# An antibody Fv against a Cellulomonas DUF3806 protein

The target was a DUF3806 domain-containing protein from Cellulomonas, possibly a single domain of it. The site combined helical surfaces with neighbouring strands and loops.

Target sequence: MQVEPLNAAELVWAAQHREIISGLCAGTVDTQTLGDLFDRVQAIWLQSEVQDRTDPESLVHAFGVSLGDLVAQRVPALLWGSAPGDGSAELVLTHPQVDLVVFPVAAVAQAWGEAPVGWVAQYVDEASTGALEIIAGAHQPH

Starting Fv: VH: EVQLVESGGGLVQPGGSLRLSCAASGFTFDSSNMHWVRQAPGKGLEWVAYINSDGSYKSYADSVKGRFTISADTSKNTAYLQMNSLRAEDTAVYYCARFSLWLLGALLYWGQGTLVTVSS VL: DIQMTQSPSSLSASVGDRVTITCRASQSIGNFLAWYQQKPGKAPKLLIYSASVRLSGVPSRFSGSRSGTDFTLTISSLQPEDFATYYCQQTYSYPRTFGQGTKVEIK

Modelled complex:
């Protein structure tokens, strides 16, 4: 799998989606505030009848970018990159030395409508711990 | 080191019941996201059941709905599979497996399996 | 339910051969597909997630690819330790179904 650095359009796209979350959180975005927002927005979306629900795509993208940012804060060696997707690139986190790819946008897409309360905190903890273990295993002496 | 250990398998008569346990260790937090996957002798893998981290979502294969119940005790880091009204076709090695959220649901950790034999 | 049709059900090949195993999904599942290796008497082992991403520690001779609903596991140069049964699994929706498996035998 080939991951490229983000191009200018992708950087703007990510920044626009971060702004969506910043606006909804009214300031600081961290694991707790993103998690509370995610749980609330998902619950509101689920309260609508299935035929009346809006397409969640923009929300999935916005939560996915902010979720990835939280993982990268815990694992600074992870960098945003662009991977081949279905007709368009997918934003992922990758490591420059170790075979490691994290898919925060796809993870939100997979969980949307089915995520338990507290899913964001669980994801951040699992992803950062898993990534750190893989990175540490690659640098073990002897 | 992450480990999953199944227990509770054995020989049981048709119509009987068994409860399987899956004890997890080596995780950095207490959460469930546990699957049961079974494999009949000489056959392929069959997904059986899933429970999410807070138990709010459970899913079952059609072949076991109404007979099997998945549950978890996150304080003990243990998942359970209650199997009732057992049939000969439920004979299999039962694996517990834990998916990783960040691997998009791929089953990264597997136990060694526990054998359930349903025979008269 | 999403059906995963895996082929072939078995194959025999020589050390050094290129081996290709295919799974077809009954509907679009994006890249939500994993590949597993299982040796006799052992639990399955994850090889590939997201259709094409090799798990750290898996030999580079293993690769995964996707074309639409068709997914391929390739072993570029078969080794004696690759004698095993291989399974695909879709991770798109519940029930997260497996293919029926492909047994790889080494001549």

Residues are numbered sequentially along each chain, not by an antibody convention. All structures and binding outcomes here were computed, and none was measured. Each design was built on the incumbent, the best so far, and compared with it.

## The rim and the light-chain framework

Light-chain S56T, in CDR-L2, came out level with the starting design in the prediction. Ser56 had packed against target Ile134, whereas threonine only grazed Ile134 and Asp99. The extra methyl brought no evident advantage and was not kept.

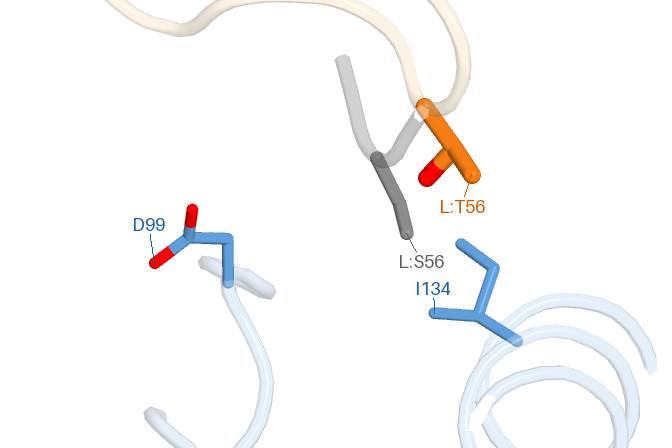
Light-chain S56T near target Asp99 and Ile134, with the old side chain gray, the new one orange and target residues blue. Each close-up shows one of several predicted models, with close polar atoms joined by dashes; the text follows the consensus of the predictions, so the two can differ.

Heavy-chain F29L, in CDR-H1, also left the prediction about even. Phe29 had lain against target Gln122, Asp125 and Glu126, while leucine found no lasting contact. A ring resting on this polar surface apparently contributed little, though the incumbent stayed.

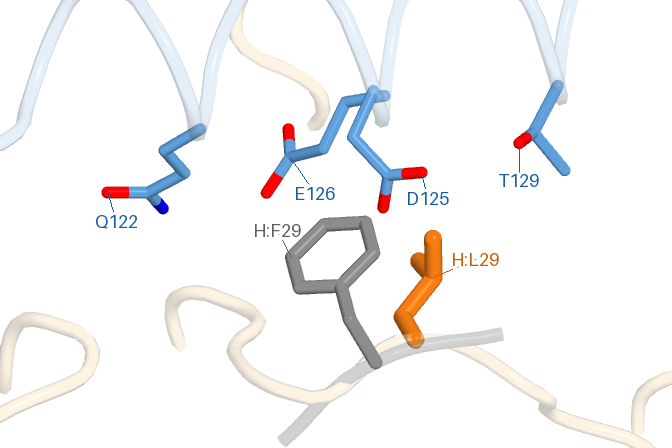
Heavy-chain F29L beside target Gln122, Asp125, Glu126 and Thr129.

With light-chain Y49I, the prediction fell behind. This framework tyrosine had hydrogen-bonded to the backbone of target Val101 and packed on Phe103. Isoleucine, shorter and without a hydroxyl, did neither, which probably explained the setback.

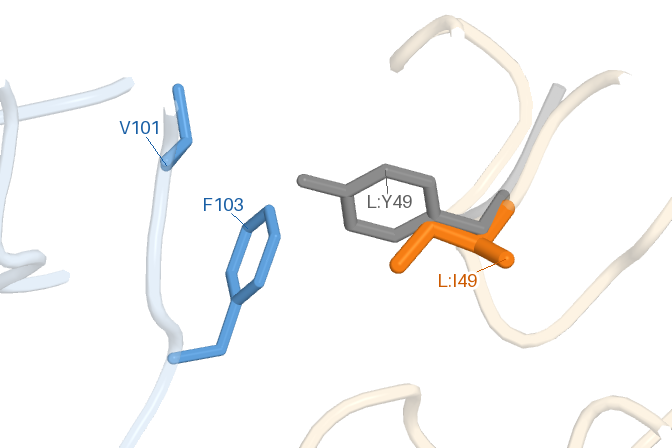
Light-chain Y49I beside target Val101 and Phe103.

## CDR-H3 and the light-chain loops

Heavy-chain L101Y came out far ahead in the prediction. Leu101, in CDR-H3, had packed on target Trp119, Gln122, Tyr123 and Glu126, with a backbone hydrogen bond to Glu126. Tyrosine kept Trp119 and Tyr123, reached Gln110, Ala111 and Glu114, and hydrogen-bonded to Glu114. A ring with a polar tip plausibly suited this mixed aromatic and polar surface.

Heavy-chain Asn52, Asp54 and Ser100 also gained hydrogen bonds, although light-chain Tyr49 lost its own and heavy-chain Trp102 gave up some packing. This design became the incumbent.

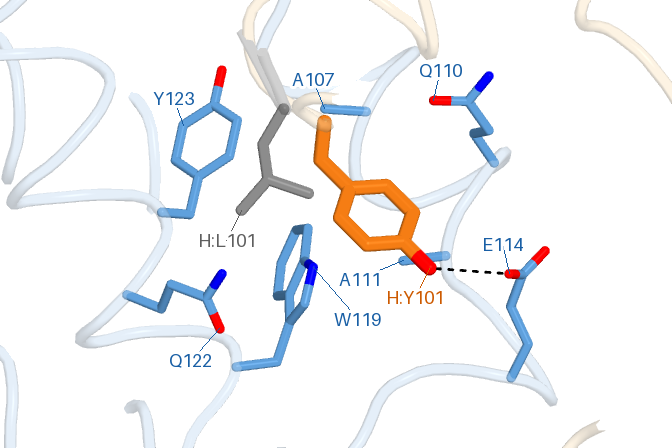
Heavy-chain L101Y among target Gln110, Ala111, Glu114, Trp119 and Tyr123.

Next door, heavy-chain W102I landed far behind in the prediction. Trp102 had covered target Val102, Tyr123, Glu126, Ala127 and Gly130, where the small alanine and glycine presumably left room for a broad ring. The isoleucine design could not be placed reliably on the target, so its contacts were unknown.

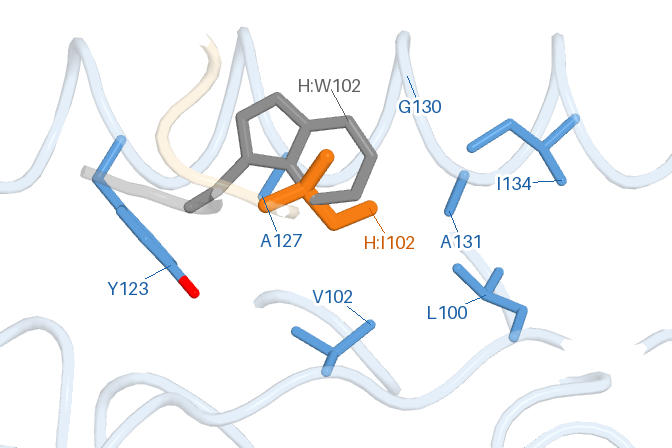
Heavy-chain W102I with target Val102, Tyr123, Ala127 and Gly130.

Light-chain Y94H, in CDR-L3, made no real difference to the prediction. In the incumbent, Tyr94 packed on and hydrogen-bonded to target Glu114, which histidine merely brushed. That bond seemed dispensable, though the return of the light-chain Tyr49 hydrogen bond may have offset its loss. The mutation was dropped.

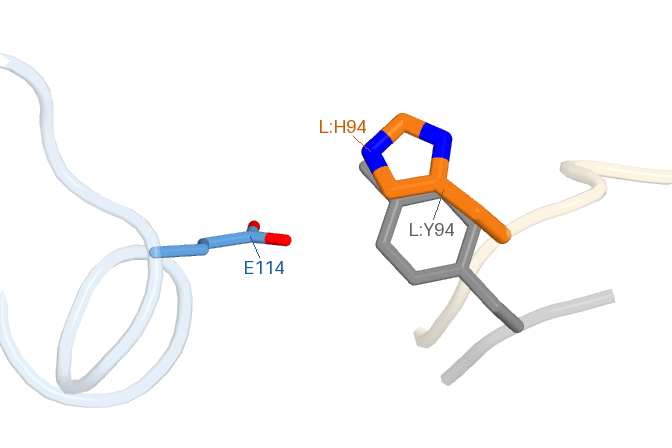
Light-chain Y94H beside target Glu114.

Heavy-chain W102A put the design far behind in the prediction. Of the tryptophan's partners, alanine retained only target Ala127. The Fv shifted, gaining contacts around target Glu126 and Thr129 while CDR-H2 lost bonds to the backbone of Glu114 and Val117. The indole therefore appeared to help position the whole binder.

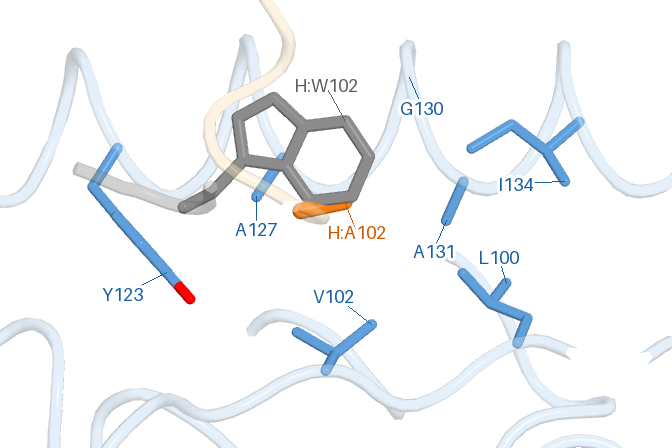
Heavy-chain W102A with target Val102, Tyr123, Ala127 and Gly130.

The prediction placed light-chain R54N behind the incumbent. Arg54, in CDR-L2, had formed a salt bridge with target Asp99, and the shorter, neutral asparagine made no stable contact. Losing the charge pair was the likeliest cause, although heavy-chain Tyr101 also lost its bond to target Glu114.

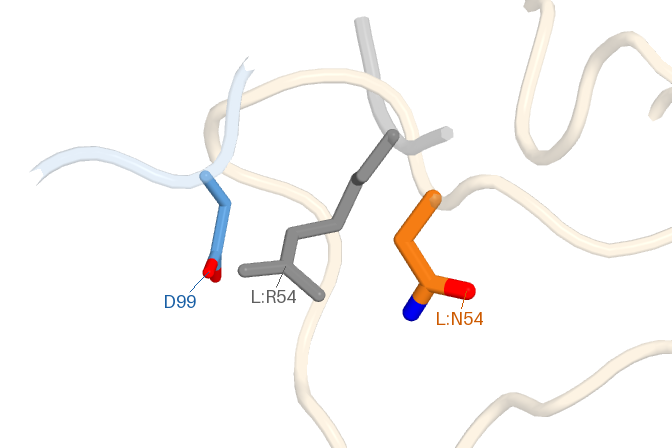
Light-chain R54N opposite target Asp99.

Heavy-chain Y101E came out far behind in the prediction. Glutamate still packed on target Trp119 and Tyr123 and hydrogen-bonded to Trp119, but it lost the tyrosine's contacts with Gln110, Ala111 and Glu114. Beyond removing the ring, it brought a negative charge near target Glu114 and Glu126, which was probably unfavorable.

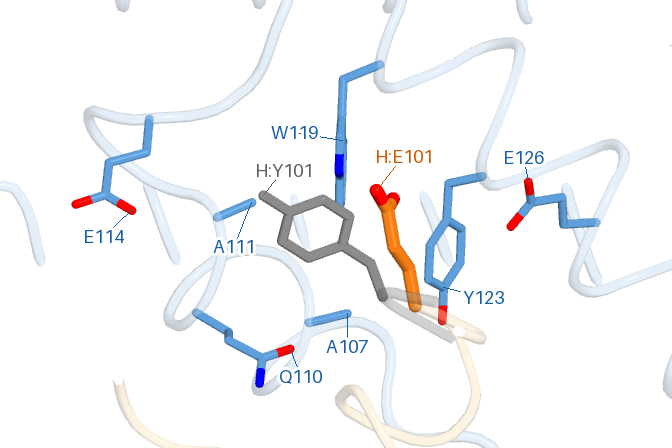
Heavy-chain Y101E among target Glu114, Trp119, Tyr123 and Glu126.

Heavy-chain L104M, also in CDR-H3, trailed by a wide margin in the prediction. Like leucine, methionine packed on target Phe103 and Ala106 and made a backbone hydrogen bond to Gln110, but it missed Ala107. Heavy-chain Arg98 and Ser100 also lost their bonds to target Glu126. Branched leucine may have seated the loop better, though the local change seemed small for so large an effect.

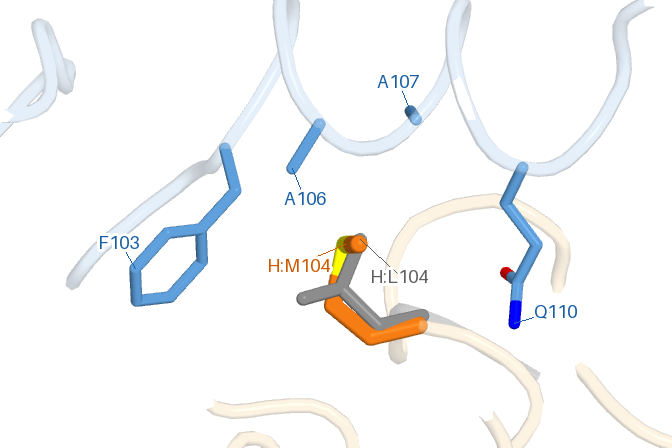
Heavy-chain L104M against target Phe103, Ala106, Ala107 and Gln110.

## The framework beside the target strand

Light-chain Y49I, now on the L101Y background, came out about level in the prediction and was not kept. Here Tyr49 only skimmed target Leu100 and Val101, and isoleucine again had no lasting contact. The earlier penalty had probably depended on a hydrogen bond and packing that this incumbent lacked.

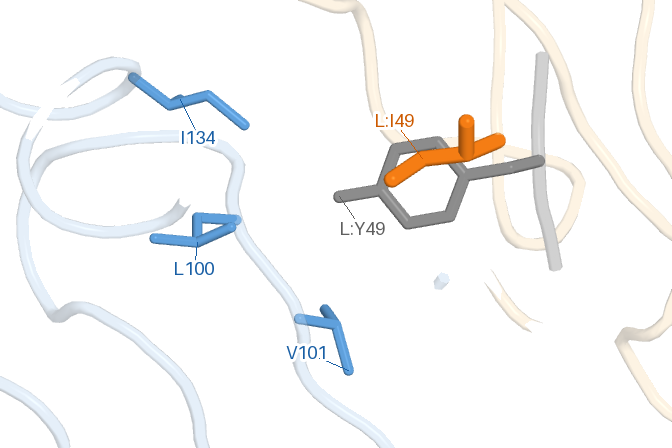
Light-chain Y49I near target Leu100, Val101 and Ile134.

## CDR-H3 along the helical face

Heavy-chain F99H moved ahead in the prediction and joined L101Y in the incumbent. Phe99 had made no steady contact, and histidine only grazed target Gln110 and Glu126, so direct contacts did not explain the gain. The effect may have been indirect: heavy-chain Ser31 and Tyr101 engaged target Gln122, and heavy-chain Asn52 packed on Pro116. Meanwhile, heavy-chain Arg98 and Ser100 released target Glu126, and Tyr101 left Gln110.

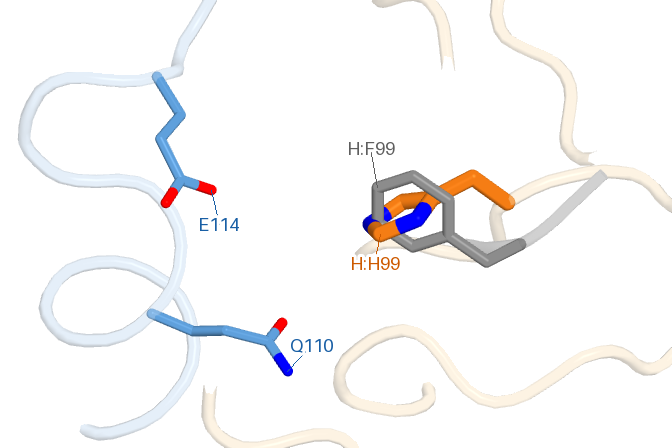
Heavy-chain F99H near target Gln110 and Glu114.

Heavy-chain Y101I came out behind in the prediction. Tyr101 by now packed on target Trp119, Gln122 and Glu126, with a backbone hydrogen bond to Glu126. Isoleucine kept that packing and added Tyr123, but lost the bond, and some CDR-H1 and CDR-H2 contacts went too. As with leucine, an aliphatic side chain seemed a poorer fit than tyrosine.

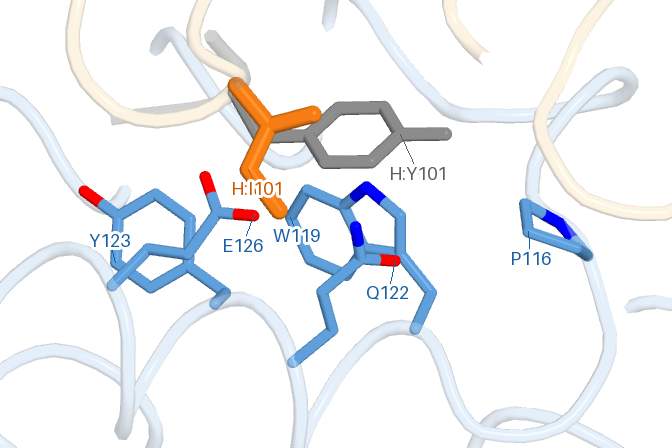
Heavy-chain Y101I among target Trp119, Gln122, Tyr123 and Glu126.

Heavy-chain W102F likewise finished behind in the prediction. Phenylalanine preserved the helix contacts and a backbone bond to target Glu126, and added Ile134. It lost Leu100 and Val102 on the strand, however, suggesting that a single ring could not span helix and strand as the indole did.

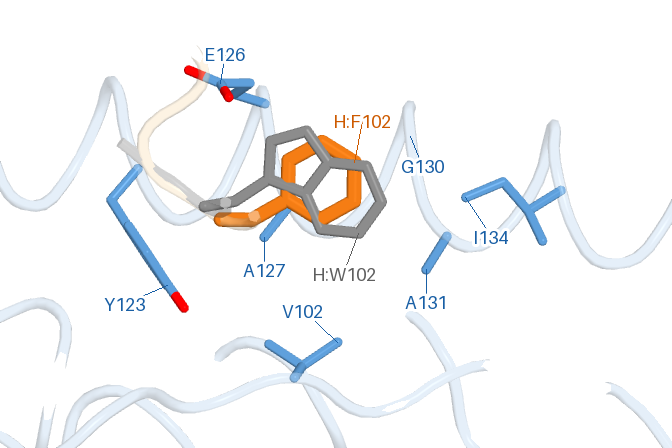
Heavy-chain W102F among target Val102, Tyr123, Ala127, Gly130 and Ile134.

## The resulting complex

The best design carried heavy-chain L101Y and F99H. It came out far ahead of the start in the prediction, with a confidently modelled interface.

Its sequences: VH: EVQLVESGGGLVQPGGSLRLSCAASGFTFDSSNMHWVRQAPGKGLEWVAYINSDGSYKSYADSVKGRFTISADTSKNTAYLQMNSLRAEDTAVYYCARHSYWLLGALLYWGQGTLVTVSS VL: DIQMTQSPSSLSASVGDRVTITCRASQSIGNFLAWYQQKPGKAPKLLIYSASVRLSGVPSRFSGSRSGTDFTLTISSLQPEDFATYYCQQTYSYPRTFGQGTKVEIK

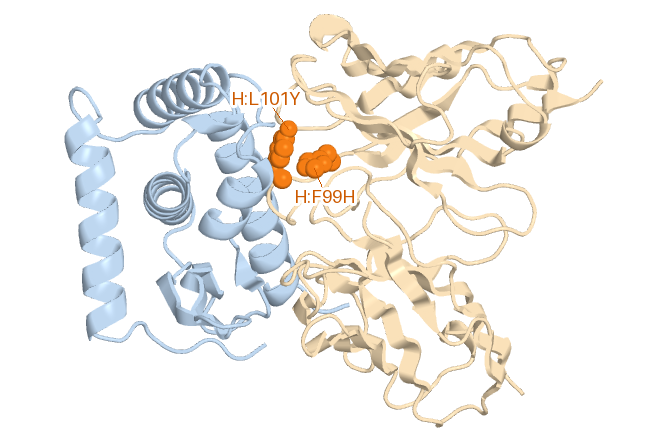
The whole final complex, with the target pale blue, the binder pale orange and the side chains changed from the start as orange spheres.

## What this target wants

The predictions favored an interface carried by heavy-chain CDR-H3: tyrosine at 101 against target Trp119, tryptophan at 102 bridging the strand and helix, and leucine at 104 over target Phe103, Ala106 and Ala107. Histidine was preferred to phenylalanine at heavy-chain 99, for unclear reasons.

On the light chain, they favored arginine at 54 opposite target Asp99, and tyrosine at 49 when it could reach target Val101 and Phe103. Heavy-chain 29 and light-chain 56 and 94 each tolerated the one substitution tried. The changes predicted to weaken binding most, and so best avoided, were a small or aliphatic residue at heavy-chain 102, glutamate at 101 and methionine at 104.